# Sizing up nanobody variants against a lipoyl-binding domain

The starting design is a 124-residue nanobody (VHH) that cannot be placed with any certainty on its target, a lipoyl-binding domain-containing protein from Pseudomonadota. All structures and binding effects here are model predictions, so experiments might show something different.

Target sequence: MKAVLKLPKLSMNMEEGTLTEWHKAEGDSFKEGEILYAVETEKVVSEVEAPCDGTLLSIIAGEGSELEVGAPVCRIEQG

Starting design: QVQLVESGGGLVQAGGSLRLSCAASGFISDFNIYGWYRQAPGKQRELVAAIDPNGTAEYGDSVKGRFTISRGNAKNTVYLQMNSLSVEDTAVYYCARDKDGIVVIYLDEAYWYWGQGTQVTVSS

The predicted pose of the binder on its target:
Amino acid sequence: MKAVLKLPKLSMNMEEGTLTEWHKAEGDSFKEGEILYAVETEKVVSEVEAPCDGTLLSIIAGEGSELEVGAPVCRIEQG
Amino acid sequence: QVQLVESGGGLVQAGGSLRLSCAASGFISDFNIYGWYRQAPGKQRELVAAIDPNGTAEYGDSVKGRFTISRGNAKNTVYLQMNSLSVEDTAVYYCARDKDGIVVIYLDEAYWYWGQGTQVTVSS
Repeated sequence: MKAVLKLPKLSMNMEEGTLTEWHKAEGDSFKEGEILYAVETEKVVSEVEAPCDGTLLSIIAGEGSELEVGAPVCRIEQG
Repeated sequence: QVQLVESGGGLVQAGGSLRLSCAASGFISDFNIYGWYRQAPGKQRELVAAIDPNGTAEYGDSVKGRFTISRGNAKNTVYLQMNSLSVEDTAVYYCARDKDGIVVIYLDEAYWYWGQGTQVTVSS
């Protein structure tokens, strides 16, 4: 199943963040709970985990992207 | 609170074309994903097309090359251009929009708000 993952609200006051690092490349498989990418909000770097098993189909927001909460980050194939 | 209104359905001859429109109301964001689904009598609802905020489209295998999903100038509007229609395309067509969640699974009905549907009937 194809899906879009969006930037989650990682803290109560978060409105935006900077995607600092991808831990997966397009074509990579992942398991639920594996780290997909890291986001910096203010002074805090948070790691965003995969919500399910899947494959990274394409990166929408590359490293260095400034993103609002809810912005599309990547497309995946679930399963 | 979120409502989707489809228009443009009707009766068309095989080989013909039809353009469906969908307008969403309620909370609208630049990050919404829109889709078109259809359901023929006695069949399950199936994905026809979906389009993300970046304009990347996905299509069901049976409509690739014949149907085109597009976004309107307004962020709350989506279209489905249907060309080379056949009797197999007869169905109720539903507009769908994501529920503003952080995961949107295209084939799972729980992730979408749905319109009431518009009938498309293709005659031979």

Numbering runs sequentially along each chain and follows no antibody scheme. Each variant is made from and compared with the current lead, the best design so far.

## Variant 1: Y106W

Q: Y106W enlarges an aromatic side chain in the binder's third binding loop, CDR3. Is this variant a tighter or a looser binder than the starting design?

A: Looser, by prediction. Neither design has a reliable pose, so contacts cannot explain why.

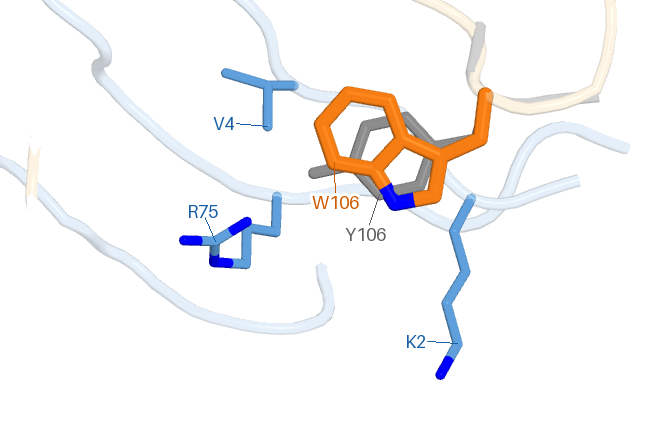
Y106W is shown with the old side chain gray, the new one orange, and target Lys2, Val4 and Arg75 blue. Only one of the repeated predictions is pictured each time, with dashes for its possible hydrogen bonds; only those that persist from model to model count as bonds in the text.

## Variant 2: F31Q

Q: F31Q trades an aromatic ring in CDR1 for a polar amide. Would it be worth keeping?

A: No, predicted binding declines. The binder's placement remains uncertain.

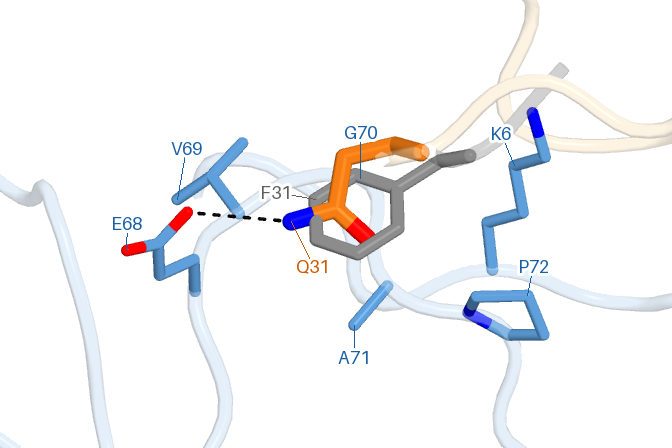
F31Q is shown with target Lys6, Glu68 and Pro72.

## Variant 3: G101N and I105N

Q: G101N and I105N replace a flexible glycine and a hydrophobic isoleucine in CDR3 with asparagines. Is the pair predicted to strengthen or weaken binding?

A: It is predicted to weaken it. No clear pose emerges, and neither mutation can be blamed alone.

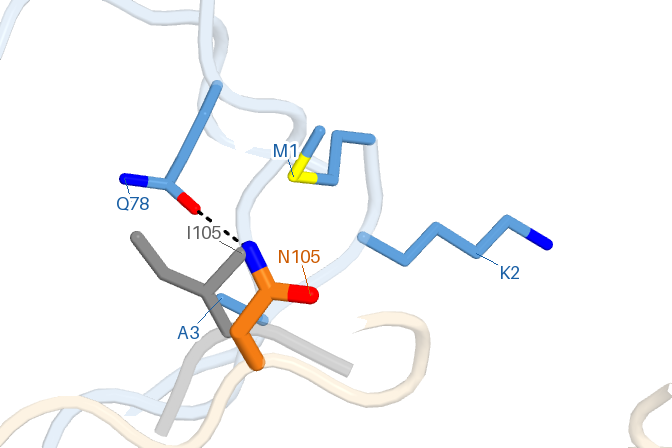
I105N is shown with target Met1, Lys2, Ala3 and Gln78.

## Variant 4: I102Y and V104Q

Q: I102Y adds a bulky ring to CDR3, while V104Q adds an amide. What verdict would you give them?

A: Unfavourable; computed binding goes down. Without a dependable pose, the cause stays open.

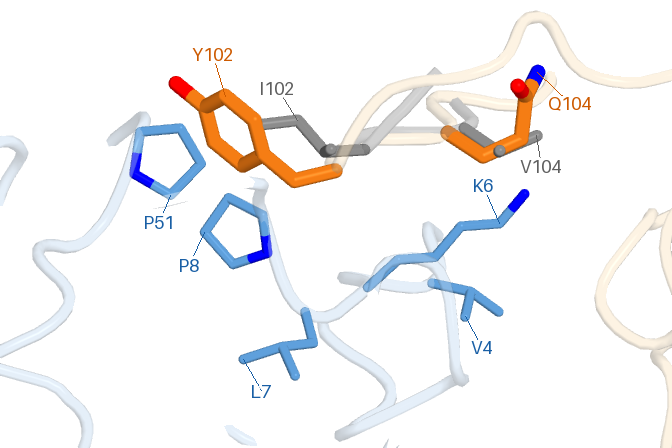
I102Y and V104Q are shown with target Val4, Lys6 and Pro8.

## Variant 5: Y106D

Q: Y106D swaps the CDR3 tyrosine for a short acid. How would the binder fare?

A: It is expected to do worse than the current lead. Losing the ring may matter, though there are no trustworthy contacts to check.

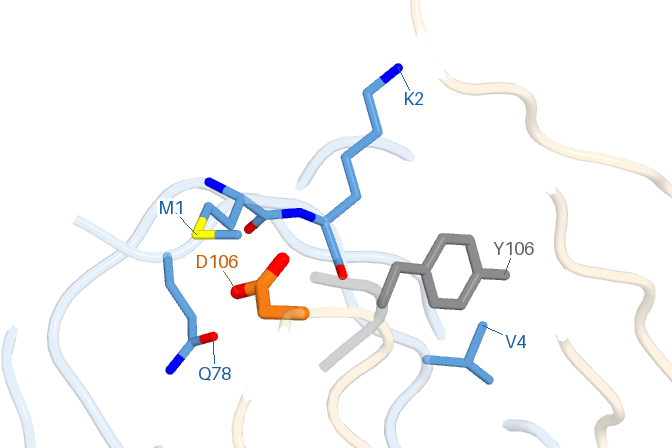
Y106D is shown with target Lys2, Val4 and Gln78.

## Variant 6: Y106L

Q: Y106L puts a hydrophobic, nonaromatic side chain at the same position. Would you keep it or drop it?

A: Drop it; predicted binding suffers. The pose is still unresolved, but three poorer replacements suggest a preference for tyrosine itself.

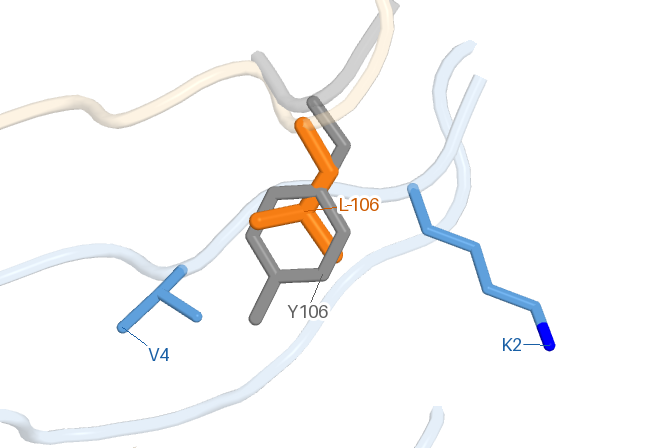
Y106L is shown with target Lys2 and Val4.

## Variant 7: V104F

Q: V104F replaces a compact CDR3 valine with phenylalanine. Is binding tighter or looser?

A: Looser, as modelled. Valine favours an extended backbone, which might matter here, but no reliable structure supports that guess.

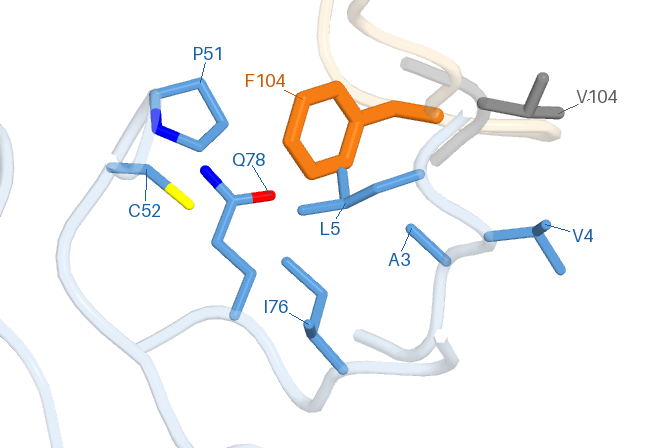
V104F is shown with target Ala3, Leu5 and Pro51.

## Variant 8: D98R

Q: D98R turns a negative charge in CDR3 positive. Is it worth adopting?

A: No, computed binding falls. The charge reversal may be responsible, although neither design settles convincingly on the target.

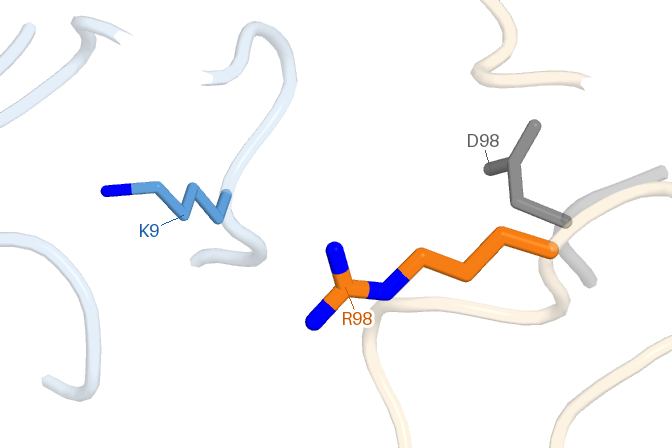
D98R is shown with target Lys9, with the old binder laid onto the new pose.

## Variant 9: E58P

Q: E58P replaces a CDR2 glutamate with proline. Should that strengthen or weaken binding?

A: The prediction is weaker binding. Proline removes a charge and restricts the backbone, and with the pose uncertain, either could be the cause.

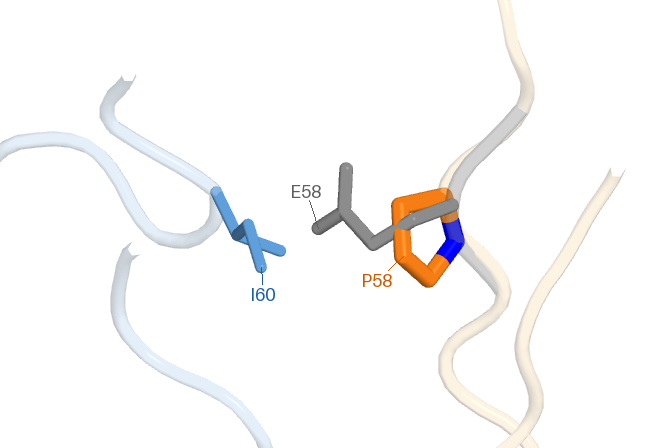
E58P is shown with target Ile60, with the old binder laid onto the new pose.

## Variant 10: I102V and I105S

Q: The starting design is still the current lead. I102V and I105S shrink two of its CDR3 isoleucines, making the second polar. What is your verdict?

A: Favourable; predicted binding goes up, and this becomes the current lead. It has a credible pose, in which binder Val102 hydrogen-bonds backbone to backbone with target Lys6 and rests against Pro8. Binder Ser105 hydrogen-bonds to target Gln78. Smaller side chains may let the loop lie along the target's strand, but the credit belongs to the pair.

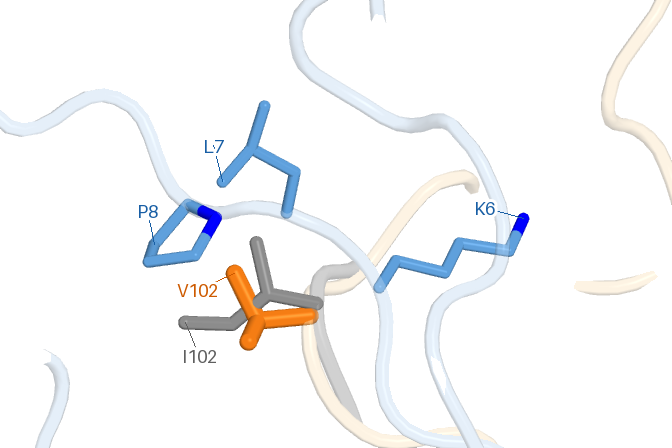
I102V is shown with target Lys6, Leu7 and Pro8.

## Variant 11: F31T

Q: Binder Phe31 has a backbone hydrogen bond to target Lys6 and lies against Glu68, Gly70, Ala71 and Pro72. How would F31T fare?

A: About on par, by prediction, so the current lead stays. Thr31 keeps these contacts except Pro72, which binder Ile33 picks up, perhaps compensating. Binder Asp30 also comes near the like-charged target Glu68, and binder Ser105 loses its bond to target Gln78.

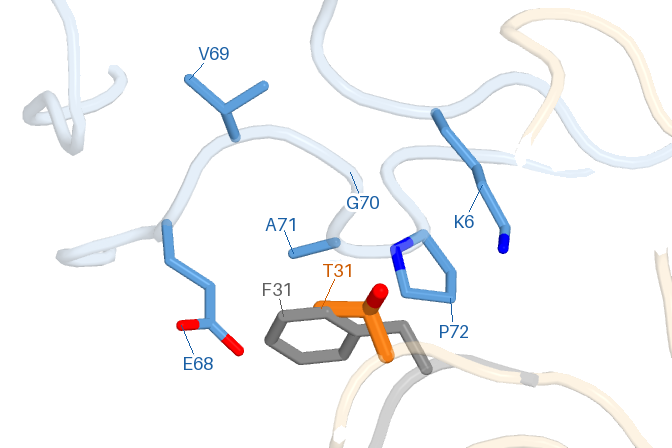
F31T is shown with target Lys6, Glu68, Gly70 and Pro72.

## Variant 12: Y106E

Q: Binder Tyr106 pairs its backbone with target Lys2 and leans on Val4. Would you keep or drop Y106E?

A: Drop it; predicted binding suffers badly, and the pose becomes unreliable. Glutamate probably cannot cover the hydrophobic Val4 as tyrosine does. Since tryptophan and leucine also fall short in the starting design, shape may matter too.

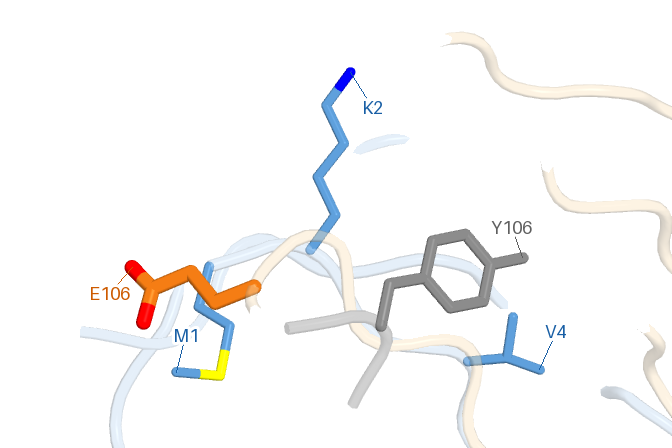
Y106E is shown laid onto the earlier design's pose, with target Met1, Lys2 and Val4.

## Variant 13: V102D

Q: V102D puts an acid where the binder's valine meets target Lys6 and Pro8. Is this variant tighter or looser?

A: Tighter, as computed, and it becomes the current lead. Asp102 keeps the same backbone bond and packing, so contacts alone do not explain the gain. Its negative charge may suit the nearby Lys6.

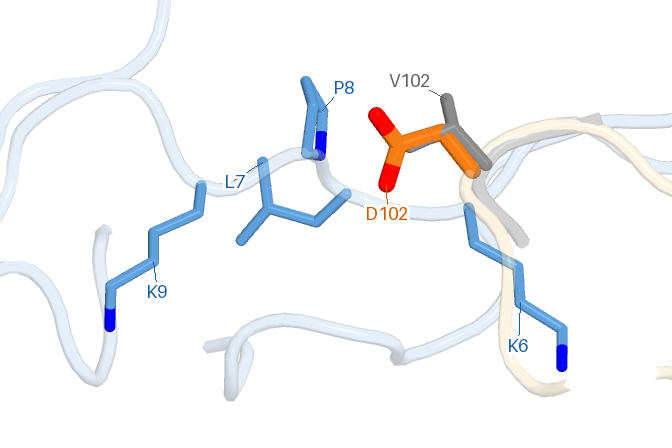
V102D is shown with target Lys6, Pro8 and Lys9.

## Variant 14: D52F

Q: In the binder's CDR2, Asp52 forms a salt bridge with target Arg75. Would D52F be worth keeping?

A: No, predicted binding declines sharply, and the binder no longer has a clear placement. The likely cause is that a bulky, uncharged ring cannot replace the salt bridge.

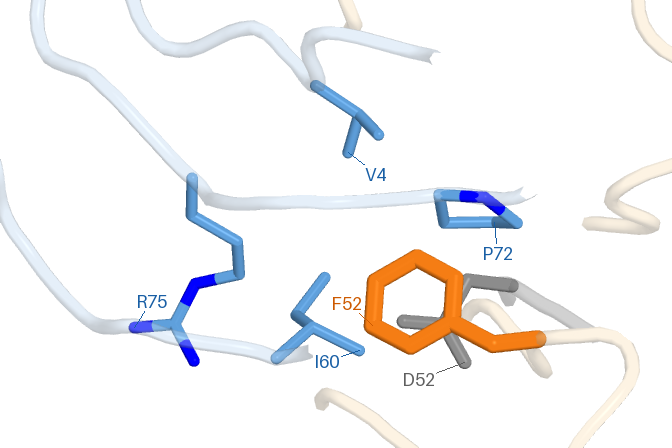
D52F is shown with target Val4, Ile60, Pro72 and Arg75.

## Variant 15: D52E

Q: D52E lengthens the acid facing target Arg75 by one carbon. Is it predicted to strengthen or weaken binding?

A: It is predicted to strengthen it greatly, making this the current lead. Glu52 retains the salt bridge, while binder Thr56 stops touching Arg75. The longer reach may give the charges a better geometry, though the contacts do not account for so large a gain.

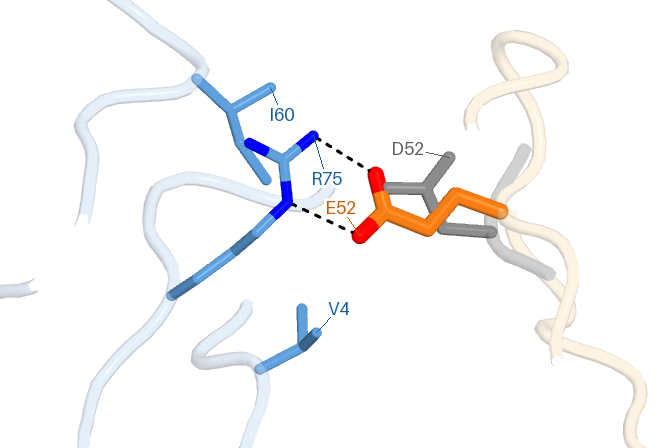
D52E is shown with target Val4, Ile60 and Arg75.

## Variant 16: F31N and L107W

Q: Binder Phe31 bonds to target Lys6 and covers Glu68, Gly70, Ala71 and Pro72, while Leu107 in CDR3 touches target Met1. What verdict would you give F31N with L107W?

A: Strongly unfavourable; modelled binding drops steeply. Asn31 loses only the Glu68 contact, Trp107 touches target Lys2 as well as Met1, and binder Ile33 now meets target Lys6. Poorer packing at 31 or excess bulk at 107 could be responsible, but their effects cannot be separated.

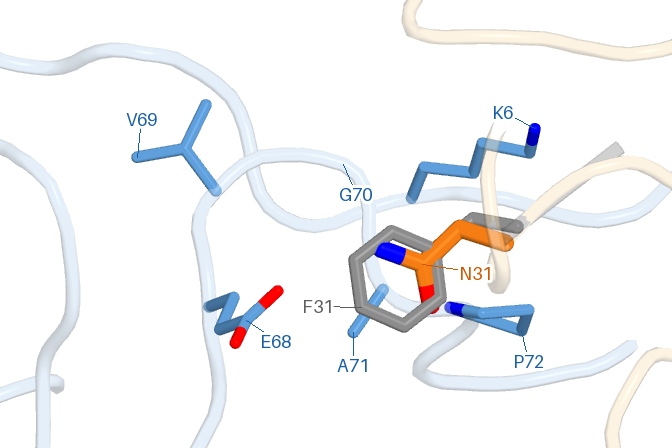
F31N is shown with target Lys6, Glu68, Gly70 and Pro72.

## What this target wants

The best design is variant 15, which carries D52E, I102D and I105S and is predicted to bind far better than the start.

Final design: QVQLVESGGGLVQAGGSLRLSCAASGFISDFNIYGWYRQAPGKQRELVAAIEPNGTAEYGDSVKGRFTISRGNAKNTVYLQMNSLSVEDTAVYYCARDKDGDVVSYLDEAYWYWGQGTQVTVSS

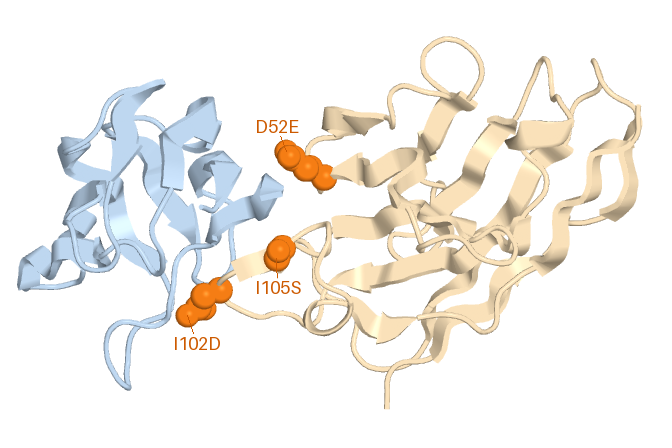
The final complex is shown with the target pale blue, the binder pale orange, and side chains that differ from the start as orange spheres.

The predictions favour a CDR3 that runs along the target's first strand, with binder Asp102, Val104 and Tyr106 pairing backbones with target Lys6, Val4 and Lys2, respectively. They prefer a small acid at 102, valine over phenylalanine at 104, and tyrosine at 106. Binder Ser105 offers a hydrogen bond to target Gln78. Hydrophobic packing comes from binder Val103 on target Leu5 and Pro51, and from binder Leu107 on target Met1.

Around this core, the predictions favour acids facing the target's basic residues: binder Glu52 with Arg75, Glu58 with Lys2, and Asp98 with Lys6. At 52, glutamate does much better than aspartate. Binder Phe31 and Pro53 cover the target loop at Pro72, while binder Ile33 rests on target Val4. Threonine is tolerated at 31, but glutamine fares worse in the starting design.

On these predictions, avoid removing or reversing the binder's salt-bridging charges, replacing its Tyr106, or adding bulk at 104.